A leucine on one helix of chemotaxis protein CheY from Verrucomicrobiota offered a hydrophobic foothold beside a strand bearing an aspartate and a tyrosine. The starting binder, a nanobody of 118 residues, laid two phenylalanines against that leucine. All structures and binding effects described here were computed, and none was measured.

Target sequence: MSSPRTILLTDDEPHIRKFIGLVLRQFDQPRILEAADGAIAVQLYAQEKPDLVLLDVNMPNLDGLQALAQIKQHDPDALVVMLTSLANRHTVEECLRLGAADYIRKDTPRDELTARFQEIISDCFGEQPVPPV

Starting nanobody: QVQLQESGGGLVQAGGSLRLSCAASGTIRRNRNRGWYRQAPGKEREFVATIFFSGFTLYADSVKGRFTISRDNAKNTVYLQMNSLKPEDTAVYYCAVSRSLGEPPDYWGQGTQVTVSS

Structure prediction before any mutation:
């Protein structure tokens, strides 16, 4: 449970999930949970308590803003980074005000996306000192 | 451990400007955004502005249009440009680092006093 690095990857487009999944596997083979819609993402969060959530804004059943709000209401410490096809300022601002840690554009070039995920994953799993007991 | 040091506070007349700086020492990669909070005497600490890793910025409604947050990643420093200052802006201003806006900050600076006189 606490040993595996677990990432919940939520996007309704299978090709996006495949692409992002390939990028994420470069970072010490994390356990990747996939969700195709917001309702499944909320359920998987509650069941699995992933260390990081990548959450698409536009999805069927329960959209990304609704899913974000439910996840943060359940776990205010949840680390959620939004995925977006279009960076509409109003939508991005709403995501961040609801408690998303940041956002990533889906059209980000692979090298830049890898650098962004390196930073996020390093912050999430990496170099924190072990607290004294 | 991350240490945050604010500077640039002081006394200024209403309508004037000040620029605050927040320099960080240590590794801040664990922190997703850096921002500013303020606390007036007898009041609770309130959010002012934050900047995310993406570069996106958010402001409290009370300062929107007057304050601008920016950063210099090479200097590991965040700035708050405060224009059109009002007596109501008088407070201790704190630099803070948090993983998201909806969480309490993980690290706080020691604060810098801003006093706006009539």
């Amino acid at each position: 449970m606490s040993s595996p690095r677990t990432i919940l990857l939520t996007d309704d487009e299978p090709h996006i999930r495949k692409f992002i999944g390939l990028v994420l596997r470069q970072f010490d083979q994390p356990r990747i949970l996939e969700a195709a819609d917001g309702a499944i993402a909320v359920q998987l969060y509650a069941q699995e308590k992933p260390d990081l959530v990548l959450l698409d804004v536009n999805m069927p059943n329960l959209d990304g803003l609704q899913a974000l709000a439910q996840i943060k209401q359940h776990d205010p410490d949840a680390l959620v980074v939004m995925l977006t096809s279009l960076a509409n300022r109003h939508t991005v601002e709403e995501c961040l005000r609801l408690g998303a840690a940041d956002y990533i554009r889906k059209d980000t070039p692979r090298d830049e996306l890898t650098a962004r995920f390196q930073e996020i994953i390093s912050d999430c799993f990496g170099e924190q000192p072990v607290p004294p007991v | 451990q991350v240490q945050l040091q604010e500077s640039g506070g002081g006394l200024v007349q209403a309508g004037g400007s000040l620029r605050l700086s927040c320099a960080a020492s240590g590794t801040i990669r664990r922190n997703r955004n850096r921002g500013w909070y303020r606390q007036a005497p007898g009041k609770e600490r309130e959010f002012v502005a934050t900047i995310f890793f993406s570069g996106f910025t958010l402001y409290a409604d009370s300062v929107k249009g007057r304050f601008t947050i920016s950063r210099d990643n090479a200097k590991n420093t965040v700035y708050l440009q405060m224009n059109s200052l009002k007596p109501e802006d008088t407070a201790v201003y704190y630099c803070a680092v948090s993983r998201s806006l909806g969480e309490p900050p993980d690290y706080w600076g020691q604060g810098t006093q801003v006093t706006v006189s009539s």

Numbering ran sequentially along each chain, without an antibody scheme. Each trial changed the nanobody and was compared with the reference, the best design up to that point.

In the first trial, the p.Asn31Leu+p.Asn33Pro+p.Phe52Ile variant was predicted to bind CheY more avidly than the starting design. In CDR1, Asn31 had only grazed target Asp123. In a shifted pose, Leu31 packed against target Leu79, Ile120 and Asp123 and hydrogen-bonded to the last through its backbone. In CDR2, Ile52 kept the phenylalanine's contacts with target Leu96 and Asp102 but exchanged Ala101 for Tyr103. Position 33 made no steady contact in either form. Covering a hydrophobic patch with leucine plausibly helped, though no change was tested alone. All three were carried forward.

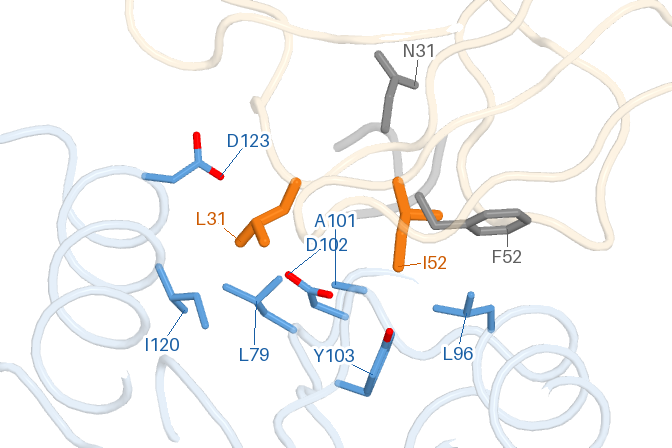
Changes p.Asn31Leu+p.Phe52Ile near target Leu79, Leu96, Tyr103 and Ile120, with the old binder laid onto the new pose, old side chains gray, new ones orange and target residues blue. Dashes in these pictures mark polar contacts in a single prediction; some don't hold up in repeat predictions, and the text doesn't count them.

With p.Phe53Leu+p.Ser100Asp, the complex was expected to form more readily. Leu53 in CDR2 stayed against target Glu119 but gave up the phenylalanine's contact with Asp102. In CDR3, Asp100 rested on target Gly99 as the serine had, and added a salt bridge to Lys72. That charge pairing may have contributed, as may new contacts from binder Leu31 to target Ala101 and from binder Asn73 to target Glu119. This variant became the reference.

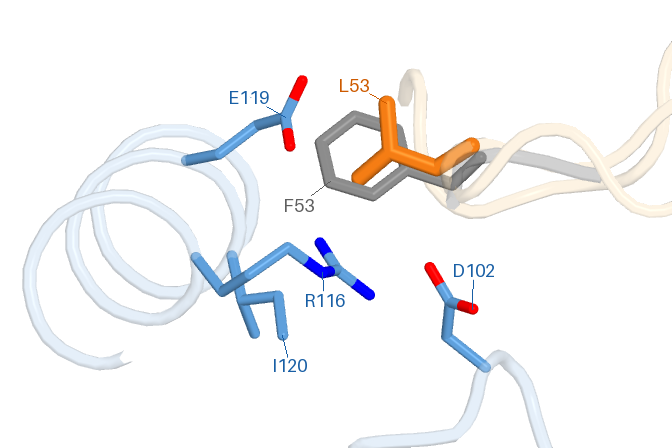
Change p.Phe53Leu beside target Asp102, Arg116, Glu119 and Ile120.

The p.Ile28Asn+p.Ser98Val+p.Asp106Ala variant was modelled as a stronger binder than the reference. None of the old residues had touched CheY steadily. Asn28 in CDR1 now brushed target Asp123, Ala106 in CDR3 brushed target Asp77, and Val98 stayed clear. Such faint contacts explained little, but the pose moved: binder Arg32 formed a salt bridge with target Asp77, and binder Pro33 and Ile52 settled on target Ala101. Removing an acid near Asp77 may have eased that move. The three changes were kept.

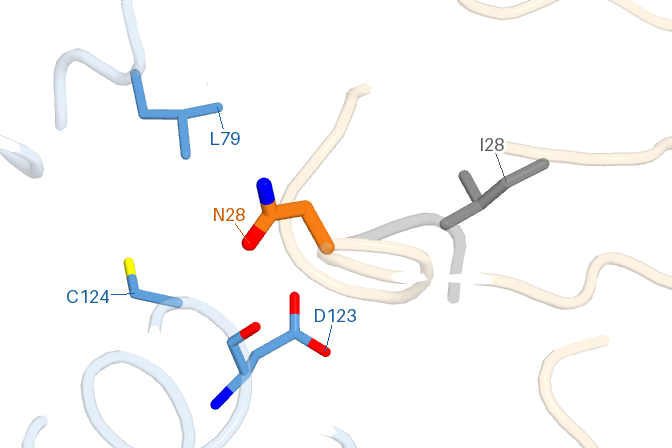
Change p.Ile28Asn near target Leu79, Asp123 and Cys124, with the old binder laid onto the new pose.

The p.Arg30Phe+p.Leu53Ser+p.Arg99Lys variant was predicted to bind less avidly than the reference. In CDR1, Arg30 had formed a salt bridge with target Asp123, whereas Phe30 offered packing and a backbone hydrogen bond. Ser53 replaced the leucine's light contacts with a hydrogen bond to target Asp102, and Lys99 in CDR3 lay on target Pro76 as the arginine had. The lost charge pair was a plausible cost, and the changes were dropped.

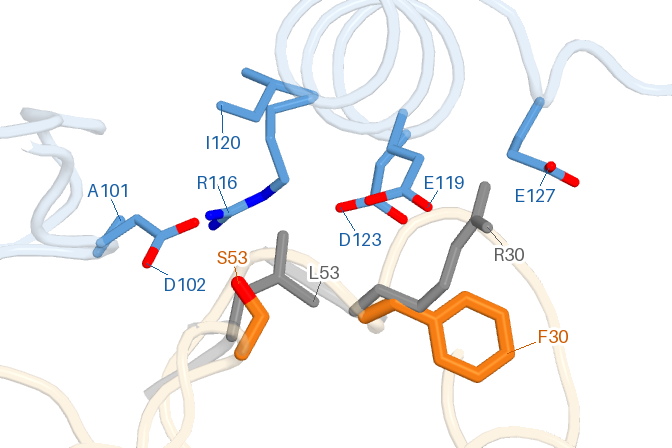
Changes p.Arg30Phe+p.Leu53Ser among target Asp102, Arg116, Glu119 and Asp123.

After p.Asn28Ile+p.Arg29Phe+p.Ile52Phe, the modelled complex formed far less readily. Ile28 reached target Val130, while Phe29 grazed target Asp123 without the charge that had suited this acidic region. Phe52 lost the isoleucine's contact with target Tyr103. Binder Ser54 also lost its hydrogen bond to that tyrosine's backbone, and binder Arg32 its salt bridge to target Asp77. The larger ring may have disturbed the fit along the strand, but its share was uncertain. The reference stood.

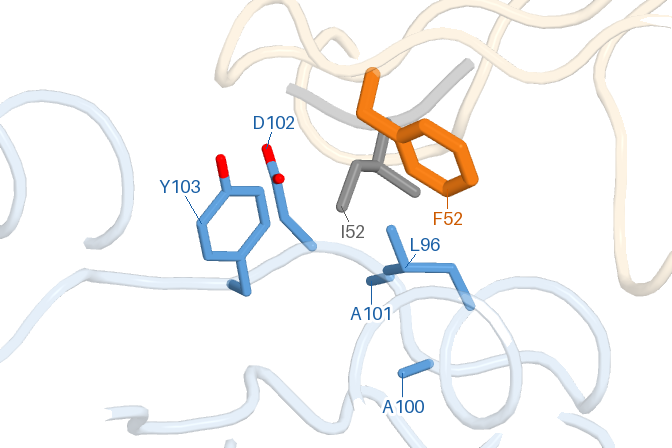
Change p.Ile52Phe against target Leu96, Ala101, Asp102 and Tyr103.

The p.Phe56Leu variant was a much weaker binder in the prediction. Phe56 in CDR2 had spanned target Val92, Leu96 and Tyr103, and the leucine no longer reached Leu96. Farther away, binder Leu31 lost its contacts with target Ala101, Ile120 and Asp123. This single change suggested that the broad aromatic ring both covered the hydrophobic surface and steadied the neighbouring loop. Phenylalanine was retained.

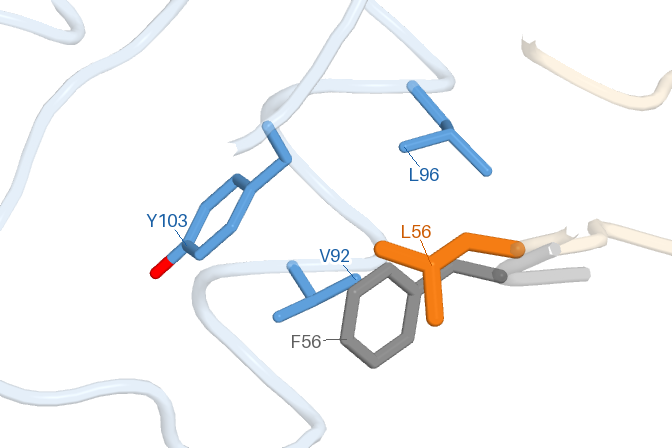
Change p.Phe56Leu beside target Val92, Leu96 and Tyr103.

The p.Gly26Arg+p.Pro33Tyr+p.Leu58Val variant was predicted to bind far less avidly. Gly26 had made no steady contact, Pro33 had rested on target Ala101, and Leu58 in CDR2 had lain along target Glu93, Leu96 and Arg97. The variant could not be placed on CheY with confidence, so its contacts were unknown. Crowding by tyrosine and the shorter reach of valine remained conjectures, and the set was discarded.

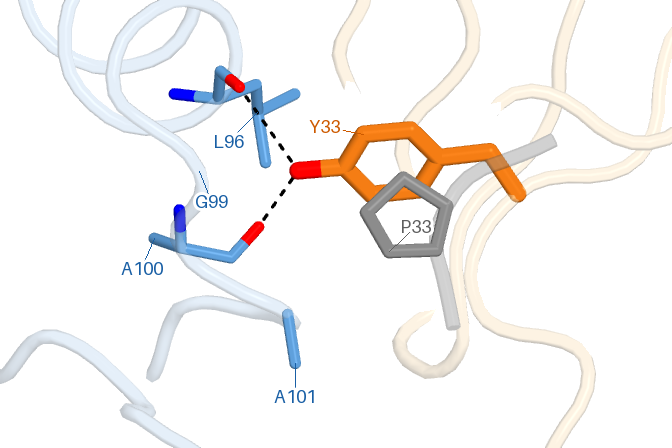
Change p.Pro33Tyr near target Leu96, Gly99, Ala100 and Ala101.

With p.Asn28Ile+p.Pro33Leu+p.Asp100Asn, the complex was expected to form less readily. Ile28 made no steady contact, Leu33 packed on target Leu96 instead of Ala101, and Asn100 touched target Gly99 where the aspartate had by then lain on Leu98. Binder Ile52, Ser54 and Leu58 each lost a contact, and binder Arg32 came near the like charge of target Lys72. Compact proline may have left its neighbours better seated. The reference was unchanged.

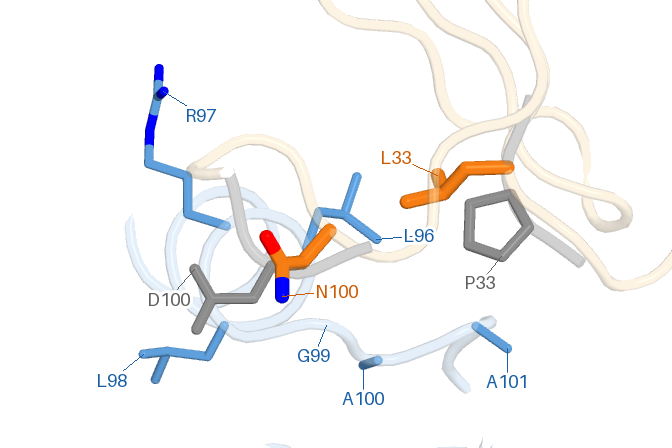
Changes p.Pro33Leu+p.Asp100Asn along target residues Leu96 to Ala101.

The p.Pro33Ile+p.Thr50Val+p.Leu58Ile variant was computed to be a much weaker binder. Ile33 lost the proline's contact with target Ala101, and Val50 in CDR2 lost the threonine's slight touch on target Leu96. Ile58 held only target Glu93, releasing Leu96 and Arg97. The pose shifted, and binder Leu31 left its hydrophobic patch. Shape evidently mattered beyond hydrophobicity, although the changes could not be separated. None was kept.

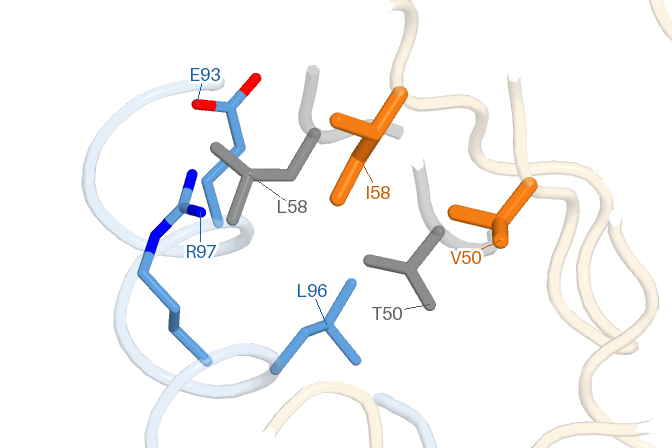
Changes p.Thr50Val+p.Leu58Ile near target Glu93, Leu96 and Arg97.

The p.Glu103Asn variant was expected to bind more avidly than the reference. Glu103 in CDR3 had no steady partner by this stage, and the asparagine only skimmed target Pro76, so contacts alone did not explain the gain. In the starting design, however, this glutamate had lain near target Asp77, and a neutral amide may have relieved lingering repulsion. The variant became the reference.

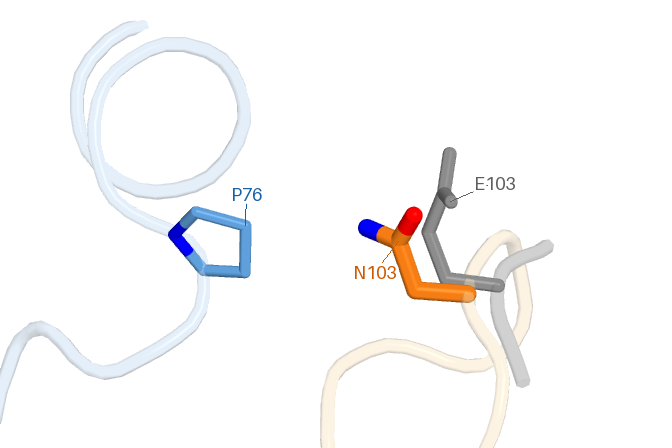
Change p.Glu103Asn beside target Pro76.

After p.Leu31Ile+p.Asp100Asn, the predicted complex formed far less readily. Leu31 had packed on target Leu79, Ala101 and Ile120 and bonded through its backbone to Asp123, but Ile31 made no steady contact. Asn100 rested on target Leu98 just as the aspartate had. The pose moved, and binder Arg30 lost its bonds to target Asp123. Isoleucine, which branches closer to the backbone, seemed the likelier cause, though it was not tested alone. Both changes were set aside.

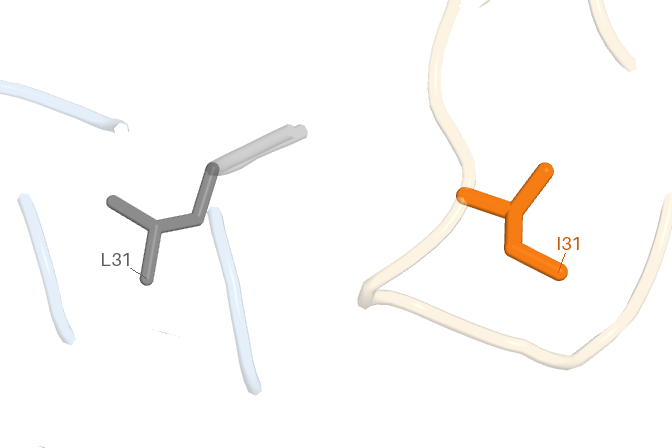
Change p.Leu31Ile, with the old binder laid onto the new pose and no target residue near enough to be drawn.

The p.Ile52Phe+p.Phe56Ile+p.Leu101Gly variant was modelled as a far weaker binder. In an altered pose, Phe52 gained target Val92 but lost Ala101, while Ile56 left target Val92 and Leu96 and lay on Tyr103 and Arg116. In CDR3, Leu101 had packed on target Arg97 and shared a backbone hydrogen bond with it, whereas glycine merely skimmed the area. An aromatic ring at position 52 apparently could not offset these losses, and the reference held.

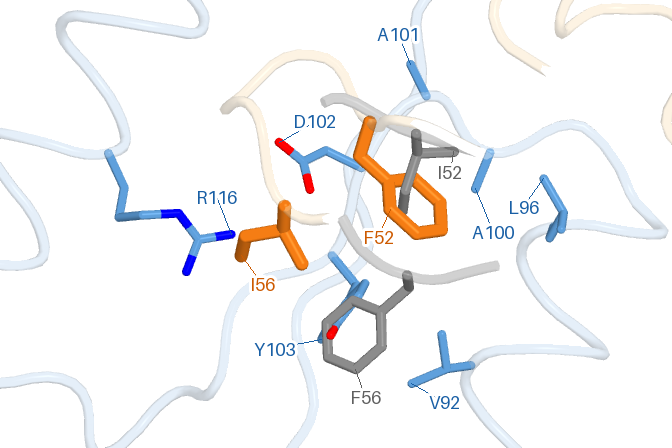
Changes p.Ile52Phe+p.Phe56Ile among target Val92, Leu96, Tyr103 and Arg116.

The p.Leu58Phe variant was expected to bind much less avidly. The ring retained target Glu93 but lost Leu96 and Arg97. As the pose shifted, binder Leu31 left target Leu79, and binder Arg29 and Arg30 lost hydrogen bonds to target Asp123. Together with the valine and isoleucine variants, this isolated change suggested that the helix surface suited leucine's particular length and branching. Leucine stayed.

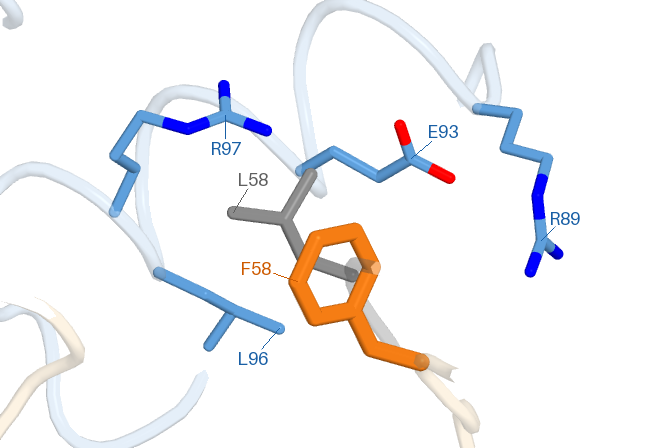
Change p.Leu58Phe near target Arg89, Glu93, Leu96 and Arg97.

With p.Asn28His, the complex was predicted to form about as readily as before. Asn28 had only brushed target Asp123, and histidine made no steady contact, consistent with a position at the rim of the interface. The reference kept its asparagine.

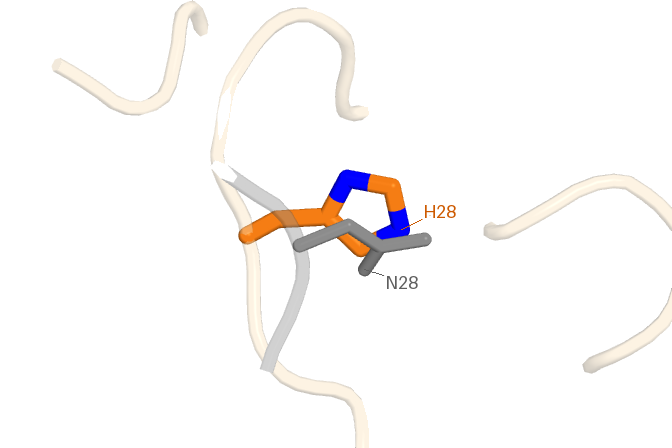
Change p.Asn28His, with no target residue close enough to be shown.

The p.Arg29Gly+p.Arg99Ile+p.Leu101Arg variant was a far weaker binder in the computation. Arg29 had hydrogen-bonded to the backbone of target Asp123 and Cys124, and Arg99 had packed on target Pro76 and formed a salt bridge with Asp77. Leu101 had lain against target Arg97, where a second arginine might be repelled. No reliable pose emerged to test these explanations, and the changes were dropped.

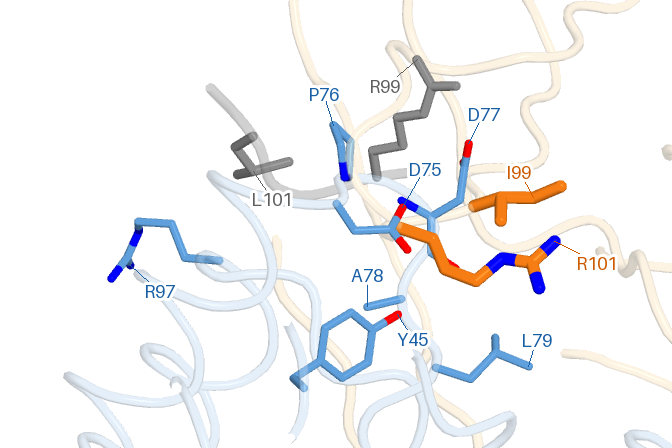
Changes p.Arg99Ile+p.Leu101Arg near target Pro76, Asp77 and Arg97, with the variant laid onto the earlier design's pose.

The best design overall came from the tenth trial and carried the changes of the first three trials plus p.Glu103Asn. It was predicted to bind far better than the starting nanobody, with a confidently modelled interface.

Final nanobody: QVQLQESGGGLVQAGGSLRLSCAASGTNRRLRPRGWYRQAPGKEREFVATIILSGFTLYADSVKGRFTISRDNAKNTVYLQMNSLKPEDTAVYYCAVVRDLGNPPAYWGQGTQVTVSS

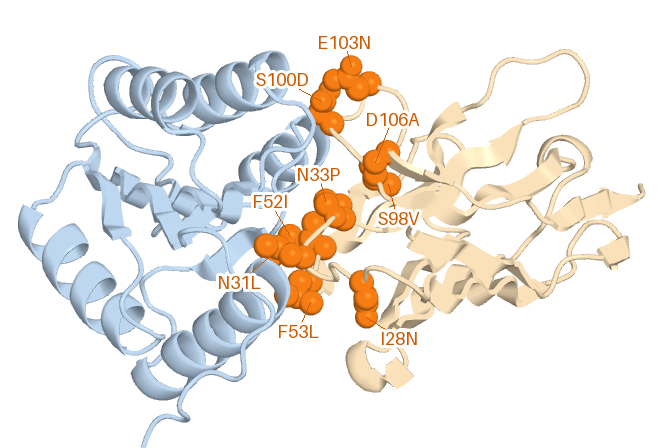
The whole final complex, with the target pale blue, the binder pale orange and side chains that differ from the start as orange spheres.

The predictions favored a closely fitted hydrophobic centre around target Leu96. Single changes gave the clearest support to binder Phe56, across target Val92, Leu96 and Tyr103, and to binder Leu58, along the helix. Combined changes pointed to binder Leu31 on target Leu79, Ala101 and Ile120, compact Pro33 on target Ala101, and Ile52 beside the strand. Binder Ser54, never varied, supplied hydrogen bonds to target Asp102 and Tyr103, while binder Leu101 held target Arg97.

At the edges, the predictions favored binder arginines at positions 29 and 30 facing target Asp123 and at 99 facing target Asp77, with neutral asparagine over glutamate at binder position 103. They argued against stripping those positive charges, replacing the ring at 56 with an aliphatic side chain, enlarging 33, 52 or 58, or treating isoleucine as interchangeable with leucine at 31 and 58.